The target is a ricin B lectin domain-containing protein from Streptomyces sp. IMTB 2501, and the sequence used may be a single domain of it.

Target sequence: MKVAGVGIATLGLTLGLSATQASAANPYHWYIKNAASGKCLEIPGGHDENGAPAQQWTCNGGDNQKWTGTQRTYGDGTVGWLYTNDESGKCLEVADWSGSAGAALRVWDCHAGDNQWWDDVSYSTGFAMINDNSRLAADMPGSSQADGTQAVQWYPKIEGQTSTANQRWIFESAN

The binder is a helical minibinder of 79 residues.

Starting sequence: MSEEEYEELKKEVEEAIEEIEEISEGKKVSLKTLSGILYQYFKKKYKDDPEKMEMLIKVLEKLKEKHPEYAERILKRLK

Predicted starting complex, target first:
Amino acid sequence: MKVAGVGIATLGLTLGLSATQASAANPYHWYIKNAASGKCLEIPGGHDENGAPAQQWTCNGGDNQKWTGTQRTYGDGTVGWLYTNDESGKCLEVADWSGSAGAALRVWDCHAGDNQWWDDVSYSTGFAMINDNSRLAADMPGSSQADGTQAVQWYPKIEGQTSTANQRWIFESAN
Amino acid sequence: MSEEEYEELKKEVEEAIEEIEEISEGKKVSLKTLSGILYQYFKKKYKDDPEKMEMLIKVLEKLKEKHPEYAERILKRLK
Repeated sequence: MKVAGVGIATLGLTLGLSATQASAANPYHWYIKNAASGKCLEIPGGHDENGAPAQQWTCNGGDNQKWTGTQRTYGDGTVGWLYTNDESGKCLEVADWSGSAGAALRVWDCHAGDNQWWDDVSYSTGFAMINDNSRLAADMPGSSQADGTQAVQWYPKIEGQTSTANQRWIFESAN
Repeated sequence: MSEEEYEELKKEVEEAIEEIEEISEGKKVSLKTLSGILYQYFKKKYKDDPEKMEMLIKVLEKLKEKHPEYAERILKRLK
């Protein structure tokens, strides 16, 4: 399970903060950073339209680089996530309910379709973000280091494969 | 298709299942998600090889005895 911090309020933290402090902060509020580049997943600033691309960019603290998580619980007790961009108010999704590797990630009005739900898997180097519709992973193509590279979905890399970092995402508190 | 090829593929599938189980150890990750990862991994690997895909189905049918929770879910997606 992902844990935001208060970081990582979580688990431990959420539950381990000093008893003398009251926290109003949403623990599901993050920068989502690609492990290969260290860059933040974002929507370009000023873009609030359906279809605006989800891209990586040098982290700068802007609201377009912050994501609010909404959790759902499945019947087996595990959880899935909806990620809402703080600036646009729209949800991270795979375009057009695509089941194809290479399909783009973008934001769209939140509608609870399976292409907007993410089932995340913890690896030692970060989370794989698995799209609930396609079962493909959020991927920074070619392990790009460039600002403006759009994220796609791609065949998941599992432990033991070479170079998995472009499909690993590090969730840091944006509070 | 040779018996050696079948046994090699079976070993590969068993190793992938073991590796995905190590990722899930002590964590709440759904079997639907883990089996979906394995499905996409094997689909990429064999999507252009219909003979290997047929052999994969046979391997998974056999592996229901040992790994029903993964084998059944992956087979459902392939069929």

The site on the target combines strand residues, including Thr78, Asp119 to Tyr123, Ile130 and Arg135, with a loop bearing Tyr155, Pro156, Ile158 and Glu159. The binder meets it mainly with helix 1, helix 2 and the loop between them. Nothing here is measured in a laboratory, as both the structures and the effect of each substitution are computed. Each round is compared with the parent sequence, the best design up to that point.

## Round 1: Lys28 to Leu

Lys28, in the binder's loop, only grazes the target's Gly77 and Thr78. With Leu in its place, the design comes out far behind in the prediction. The variant has no reliably modelled position on the target. Such faint original contacts do not explain the loss, although a purely hydrophobic side chain may suit this loop poorly.

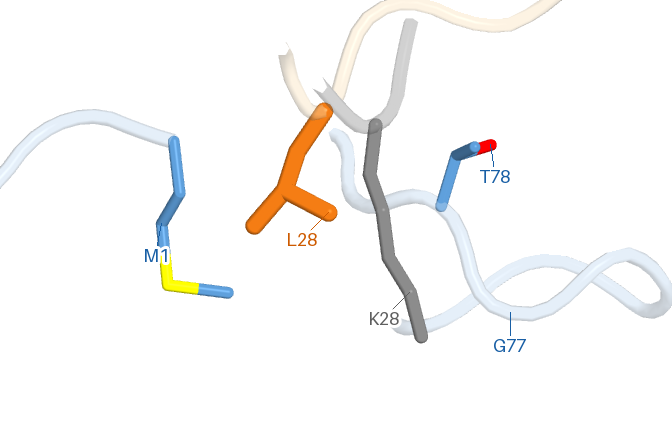
Lys28 to Leu near target Gly77 and Thr78, with the variant laid onto the earlier design's pose, the old side chain in gray, the new one in orange and target residues in blue. Dashes in these pictures mark polar contacts in a single prediction; the text counts only contacts that most of the models share.

## Round 2: Thr33 to His

Thr33, on binder helix 2, rests against the target's Asp119 and Ile130. Substituting His is predicted to impair binding. No dependable arrangement of the complex emerges, perhaps because an imidazole ring needs more room than the small Thr occupies.

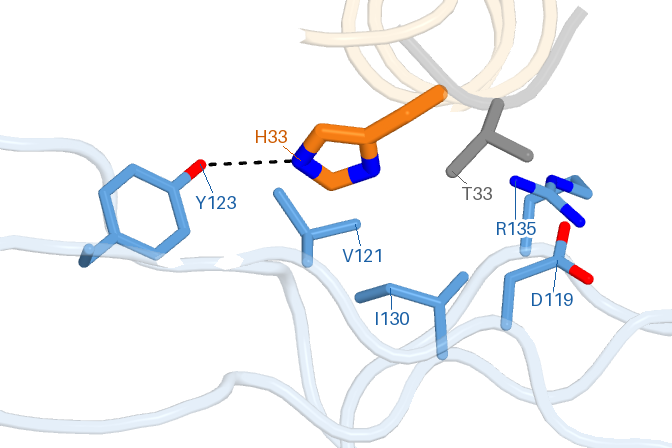
Thr33 to His, with target Asp119, Val121, Tyr123, Ile130 and Arg135.

## Round 3: Ile20 to Tyr

On helix 1, the binder's Ile20 makes only marginal contact with target Tyr123. The Tyr variant comes out about level in the prediction and is not kept. Its new side chain hydrogen bonds to Tyr123 and lies against both that residue and Ile158. These added contacts may only repay the cost of shielding a polar hydroxyl from water.

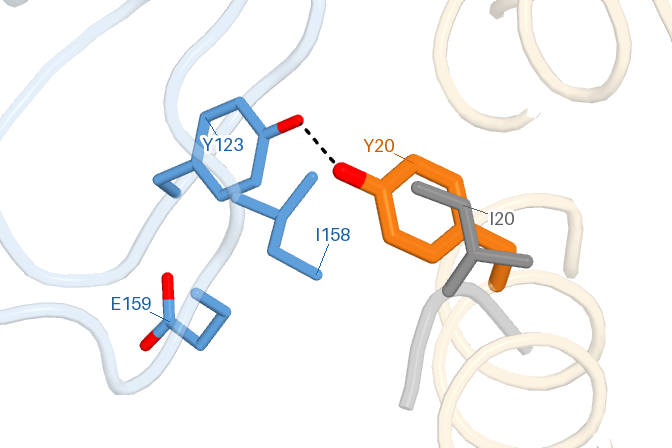
Ile20 to Tyr, with target Tyr123, Ile158 and Glu159.

## Round 4: Lys43 to Leu

Lys43, on binder helix 2, has no consistent contact with the target. Replacing it with Leu is predicted to improve binding, and the variant becomes the parent sequence. Leu43 also lacks a consistent contact in this model, but the binder's Lys47 now rests on target Tyr155. The benefit may be indirect, with the helix-favoring Leu steadying this end of helix 2.

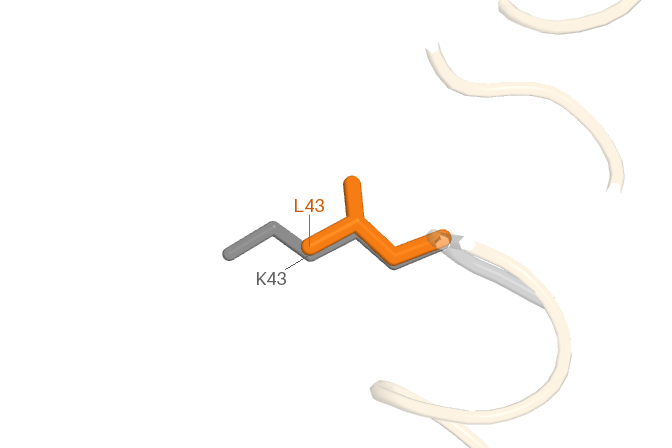
Lys43 to Leu, with no target residue close enough to be drawn.

## Round 5: Ile23 to Glu

Ile23, on binder helix 1, sits against the ring of target Tyr123. Glu at this position comes out behind in the prediction. It still touches Tyr123, and binder Ile37 gains a contact with target Val121, but the new carboxylate lies against the target's Glu159. Repulsion between the two acids and the loss of a branched hydrophobic side chain probably both contribute.

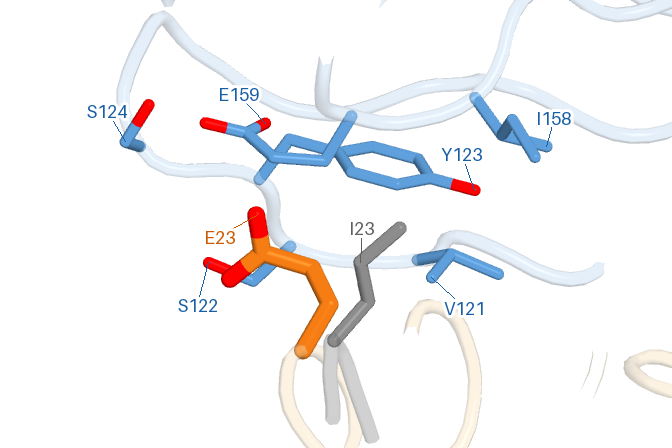
Ile23 to Glu, with target Val121, Tyr123, Ile158 and Glu159.

## Round 6: Gln40 to Arg

Gln40, on binder helix 2, hydrogen bonds to the backbone of target Ser134 and lies against Arg135, Leu136 and Pro156. Changing it to Arg is predicted to impair binding severely. The model no longer places the binder with confidence. A plausible reading is that the neutral amide fits closely here, whereas the longer Arg cannot reproduce its hydrogen bond and brings positive charge next to Arg135.

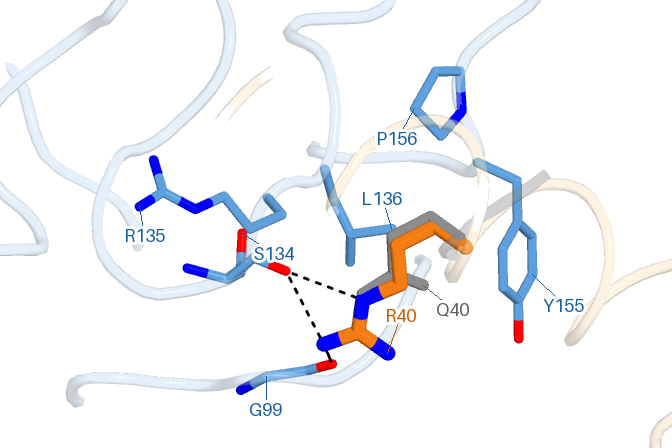
Gln40 to Arg, with target Ser134, Arg135, Leu136 and Pro156.

## Round 7: Thr33 to Lys

In the current parent sequence, binder Thr33 hydrogen bonds to target Asp119 as well as touching it and Ile130. The Lys variant falls far behind in the prediction. As with His, the placement of the binder is uncertain. Although Lys could in principle pair with Asp119, both results suggest a space that suits a short hydroxyl-bearing side chain and little more.

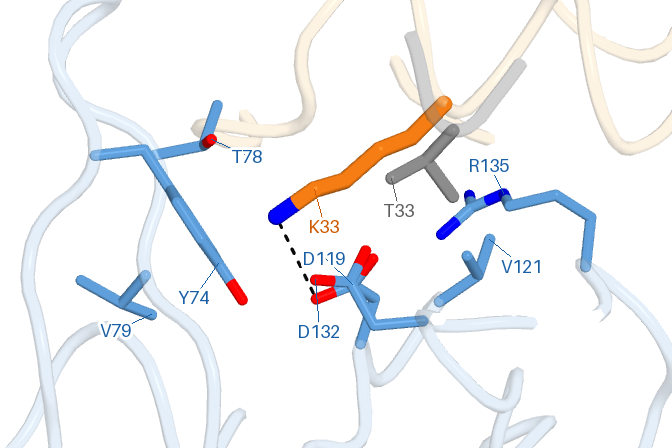
Thr33 to Lys, with target Thr78, Asp119, Val121, Asp132 and Arg135.

## Round 8: Tyr41 to His

The ring of Tyr41, on binder helix 2, lies on target Ile158. His is predicted to impair binding. It retains the Ile158 contact, while elsewhere binder Lys32 gains a salt bridge with target Asp132 and binder Lys47 loses touch with Tyr155. The smaller, more polar ring is probably a poorer partner for the hydrophobic Ile158.

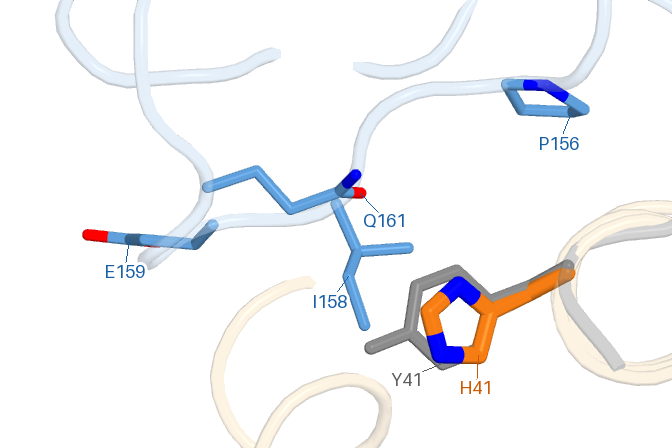
Tyr41 to His, with target Pro156, Ile158, Glu159 and Gln161.

## Round 9: Ile23 to Met

Binder Ile23, which contacts target Tyr123, is now replaced by Met. This variant also comes out behind in the prediction. Met23 reaches both Val121 and Tyr123, binder Lys27 trades its packing against target Ser122 for a hydrogen bond to that residue's backbone, and binder Lys32 pairs with Asp132. The contacts alone do not account for the decline. Since Glu and Met are both longer and more flexible than Ile, its compact, branched shape may matter as much as its hydrophobicity.

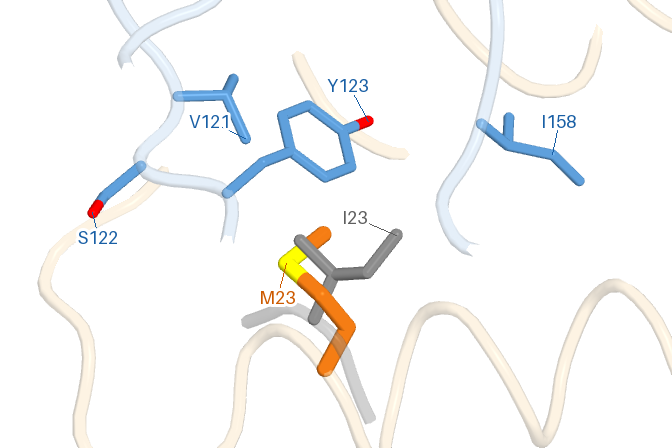
Ile23 to Met, with target Val121, Ser122, Tyr123 and Ile158.

## Round 10: Lys27 to His

Lys27, in the binder's loop, leans on target Ser122. His leaves predicted binding essentially unchanged, and the parent sequence stays. His27 keeps the Ser122 contact, binder Val29 gains one with Val121, and binder Lys47 loses its contact with Tyr155. Position 27 appears not to depend on a full positive charge.

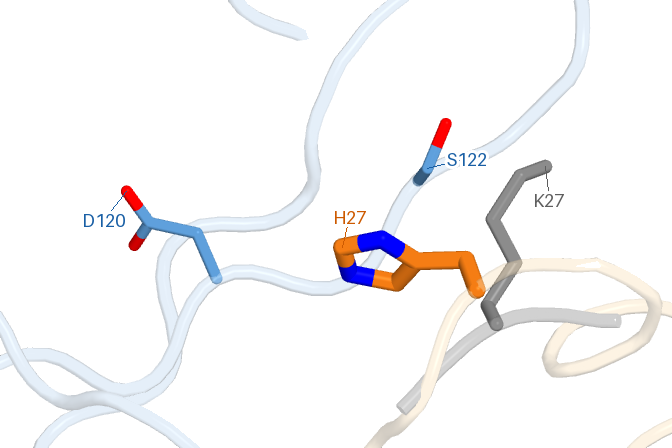
Lys27 to His, with target Asp120 and Ser122.

## Round 11: Lys44 to Gly

Lys44, on binder helix 2, rests against target Tyr155. Removing its side chain with Gly puts the design ahead in the prediction, and the substitution is carried forward alongside Leu43. Gly44 only brushes Tyr155, so added contact at this position is not the cause. The long Lys may have crowded the ring, or Gly may let the end of the helix settle differently.

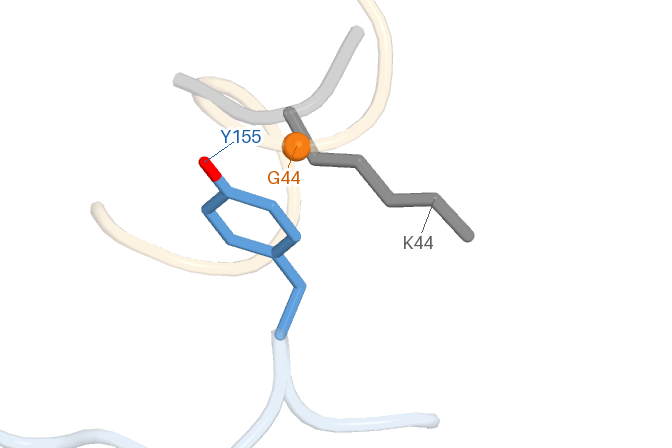
Lys44 to Gly, with target Tyr155.

## Round 12: Lys28 to His

In the new parent sequence, the binder's loop residue Lys28 lies against target Thr78. The prediction shows little difference with His, which is not adopted. His28 maintains the Thr78 contact, though neighboring Lys27 no longer packs against Ser122. Set beside the Leu result, obtained in an earlier background, this suggests that polarity matters more here than Lys itself.

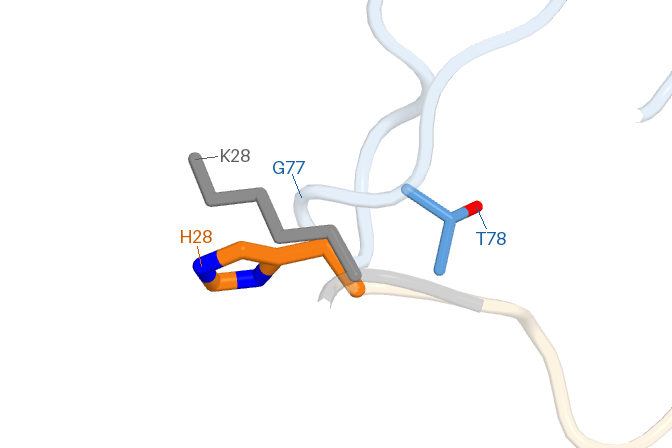
Lys28 to His, with target Gly77 and Thr78.

## Round 13: Ile37 to Met

Ile37, on binder helix 2, touches a hydrophobic cluster formed by target Val121, Ile130 and Pro156. Met is predicted to improve binding and joins the parent sequence. It touches the same residues, while binder Glu19 and Ile20 now reach target Ile158 and binder Lys27 hydrogen bonds to the Ser122 backbone. The slender, flexible Met probably adapts better to the cluster, allowing helix 1 and the loop to sit closer.

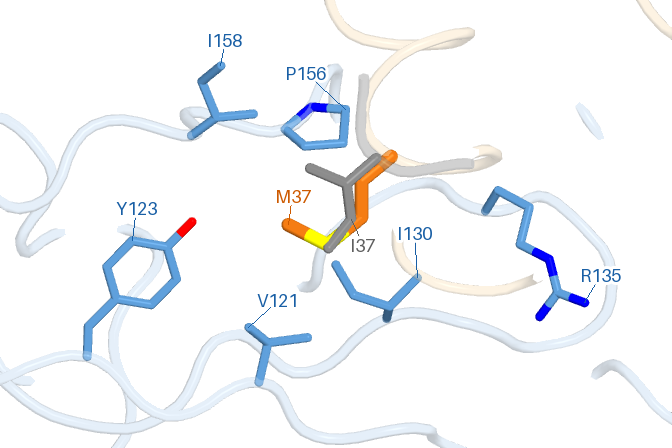
Ile37 to Met, with target Val121, Tyr123, Ile130, Pro156 and Ile158.

## Round 14: Leu34 to Glu

Leu34, on binder helix 2, contacts target Val121. With Glu, the design comes out behind in the prediction. Glu34 makes no lasting contact with the target, and binder Tyr41 loses the hydrogen bond it forms with Glu159 in the parent sequence. A carboxylate is costly to bury against Val121, which likely explains why the contact disappears.

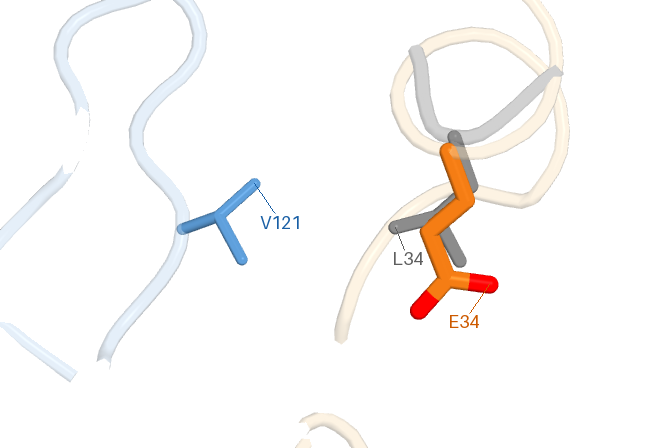
Leu34 to Glu, with target Val121.

## Round 15: Met37 to Trp

Binder Met37 lies among target Val121, Ile130 and Pro156. A large impairment of binding is predicted when it becomes Trp. The variant yields no trustworthy docked arrangement. Since Ile is accommodated and Met preferred, the rigid indole is probably too bulky for the space, despite being hydrophobic.

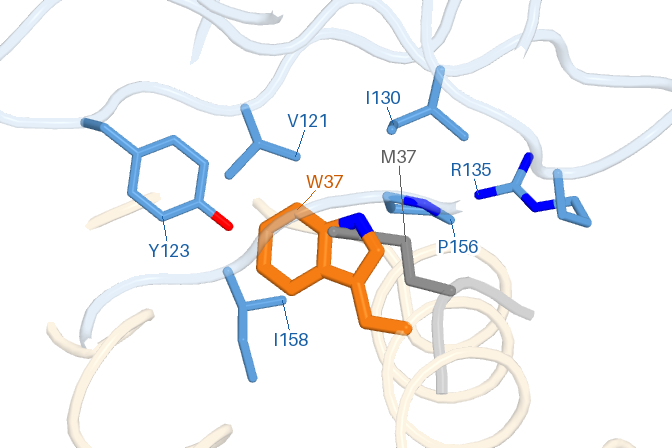
Met37 to Trp, with target Val121, Tyr123, Ile130, Pro156 and Ile158.

## Round 16: Tyr41 to Arg

Binder Tyr41 now both covers target Ile158 and hydrogen bonds to Glu159. The Arg variant trails the parent sequence in the prediction. Arg41 still touches Ile158 and forms a salt bridge with Glu159, but that pairing evidently does not compensate for the change. Together with the His result, this points to the broad, largely nonpolar Tyr ring as the valuable feature.

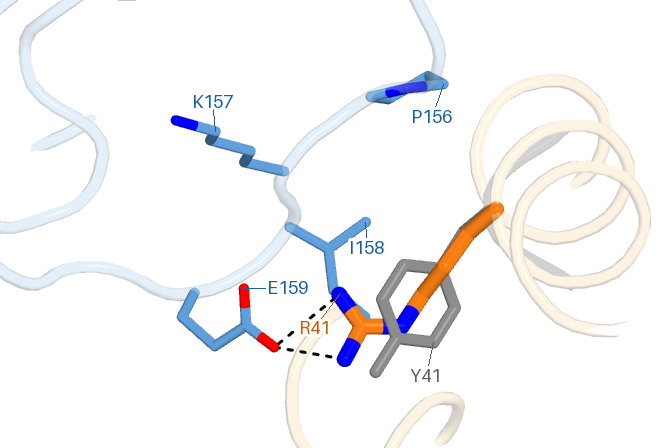
Tyr41 to Arg, with target Pro156, Lys157, Ile158 and Glu159.

## Final design and interface preferences

The best design carries Lys43 to Leu, Lys44 to Gly and Ile37 to Met, all on helix 2. It comes out far ahead of the starting design in the prediction, with a confidently modelled interface in which binder Leu43 and Lys47 both contact target Tyr155.

Final sequence: MSEEEYEELKKEVEEAIEEIEEISEGKKVSLKTLSGMLYQYFLGKYKDDPEKMEMLIKVLEKLKEKHPEYAERILKRLK

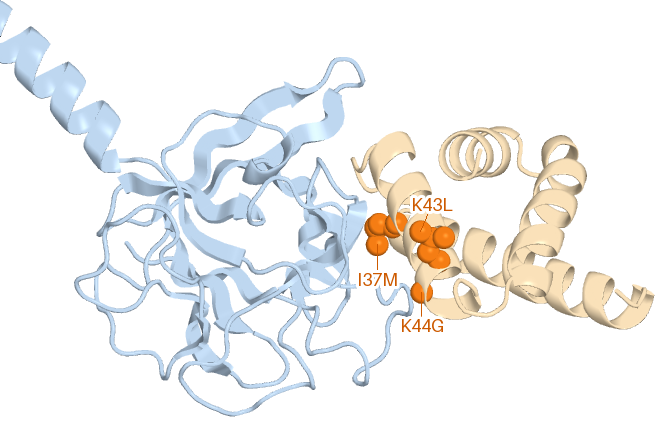
The whole final complex, with the target in pale blue, the binder in pale orange and the side chains that differ from the start as orange spheres.

The predictions favor a binder that presents closely fitted side chains along helix 2. They prefer a small Thr33 for the hydrogen bond to target Asp119, a hydrophobic Leu34 against Val121, and a flexible Met37 among Val121, Ile130 and Pro156. A neutral Gln40 reaches the target's Ser134 backbone, and an aromatic Tyr41 covers Ile158 while bonding to Glu159. Near target Tyr155, Leu43 and Gly44 are favored over Lys. On helix 1, the branched Ile23 is preferred against target Tyr123, whereas position 20 also tolerates Tyr, and loop positions 27 and 28 accept either Lys or His.

The predictions disfavor larger side chains at binder positions 33 and 40, Trp at 37, acids at 23 and 34, Met at 23, Leu at 28, and His or Arg in place of the Tyr41 ring. Overall, they favor a good fit in size and polarity over additional contacts or salt bridges.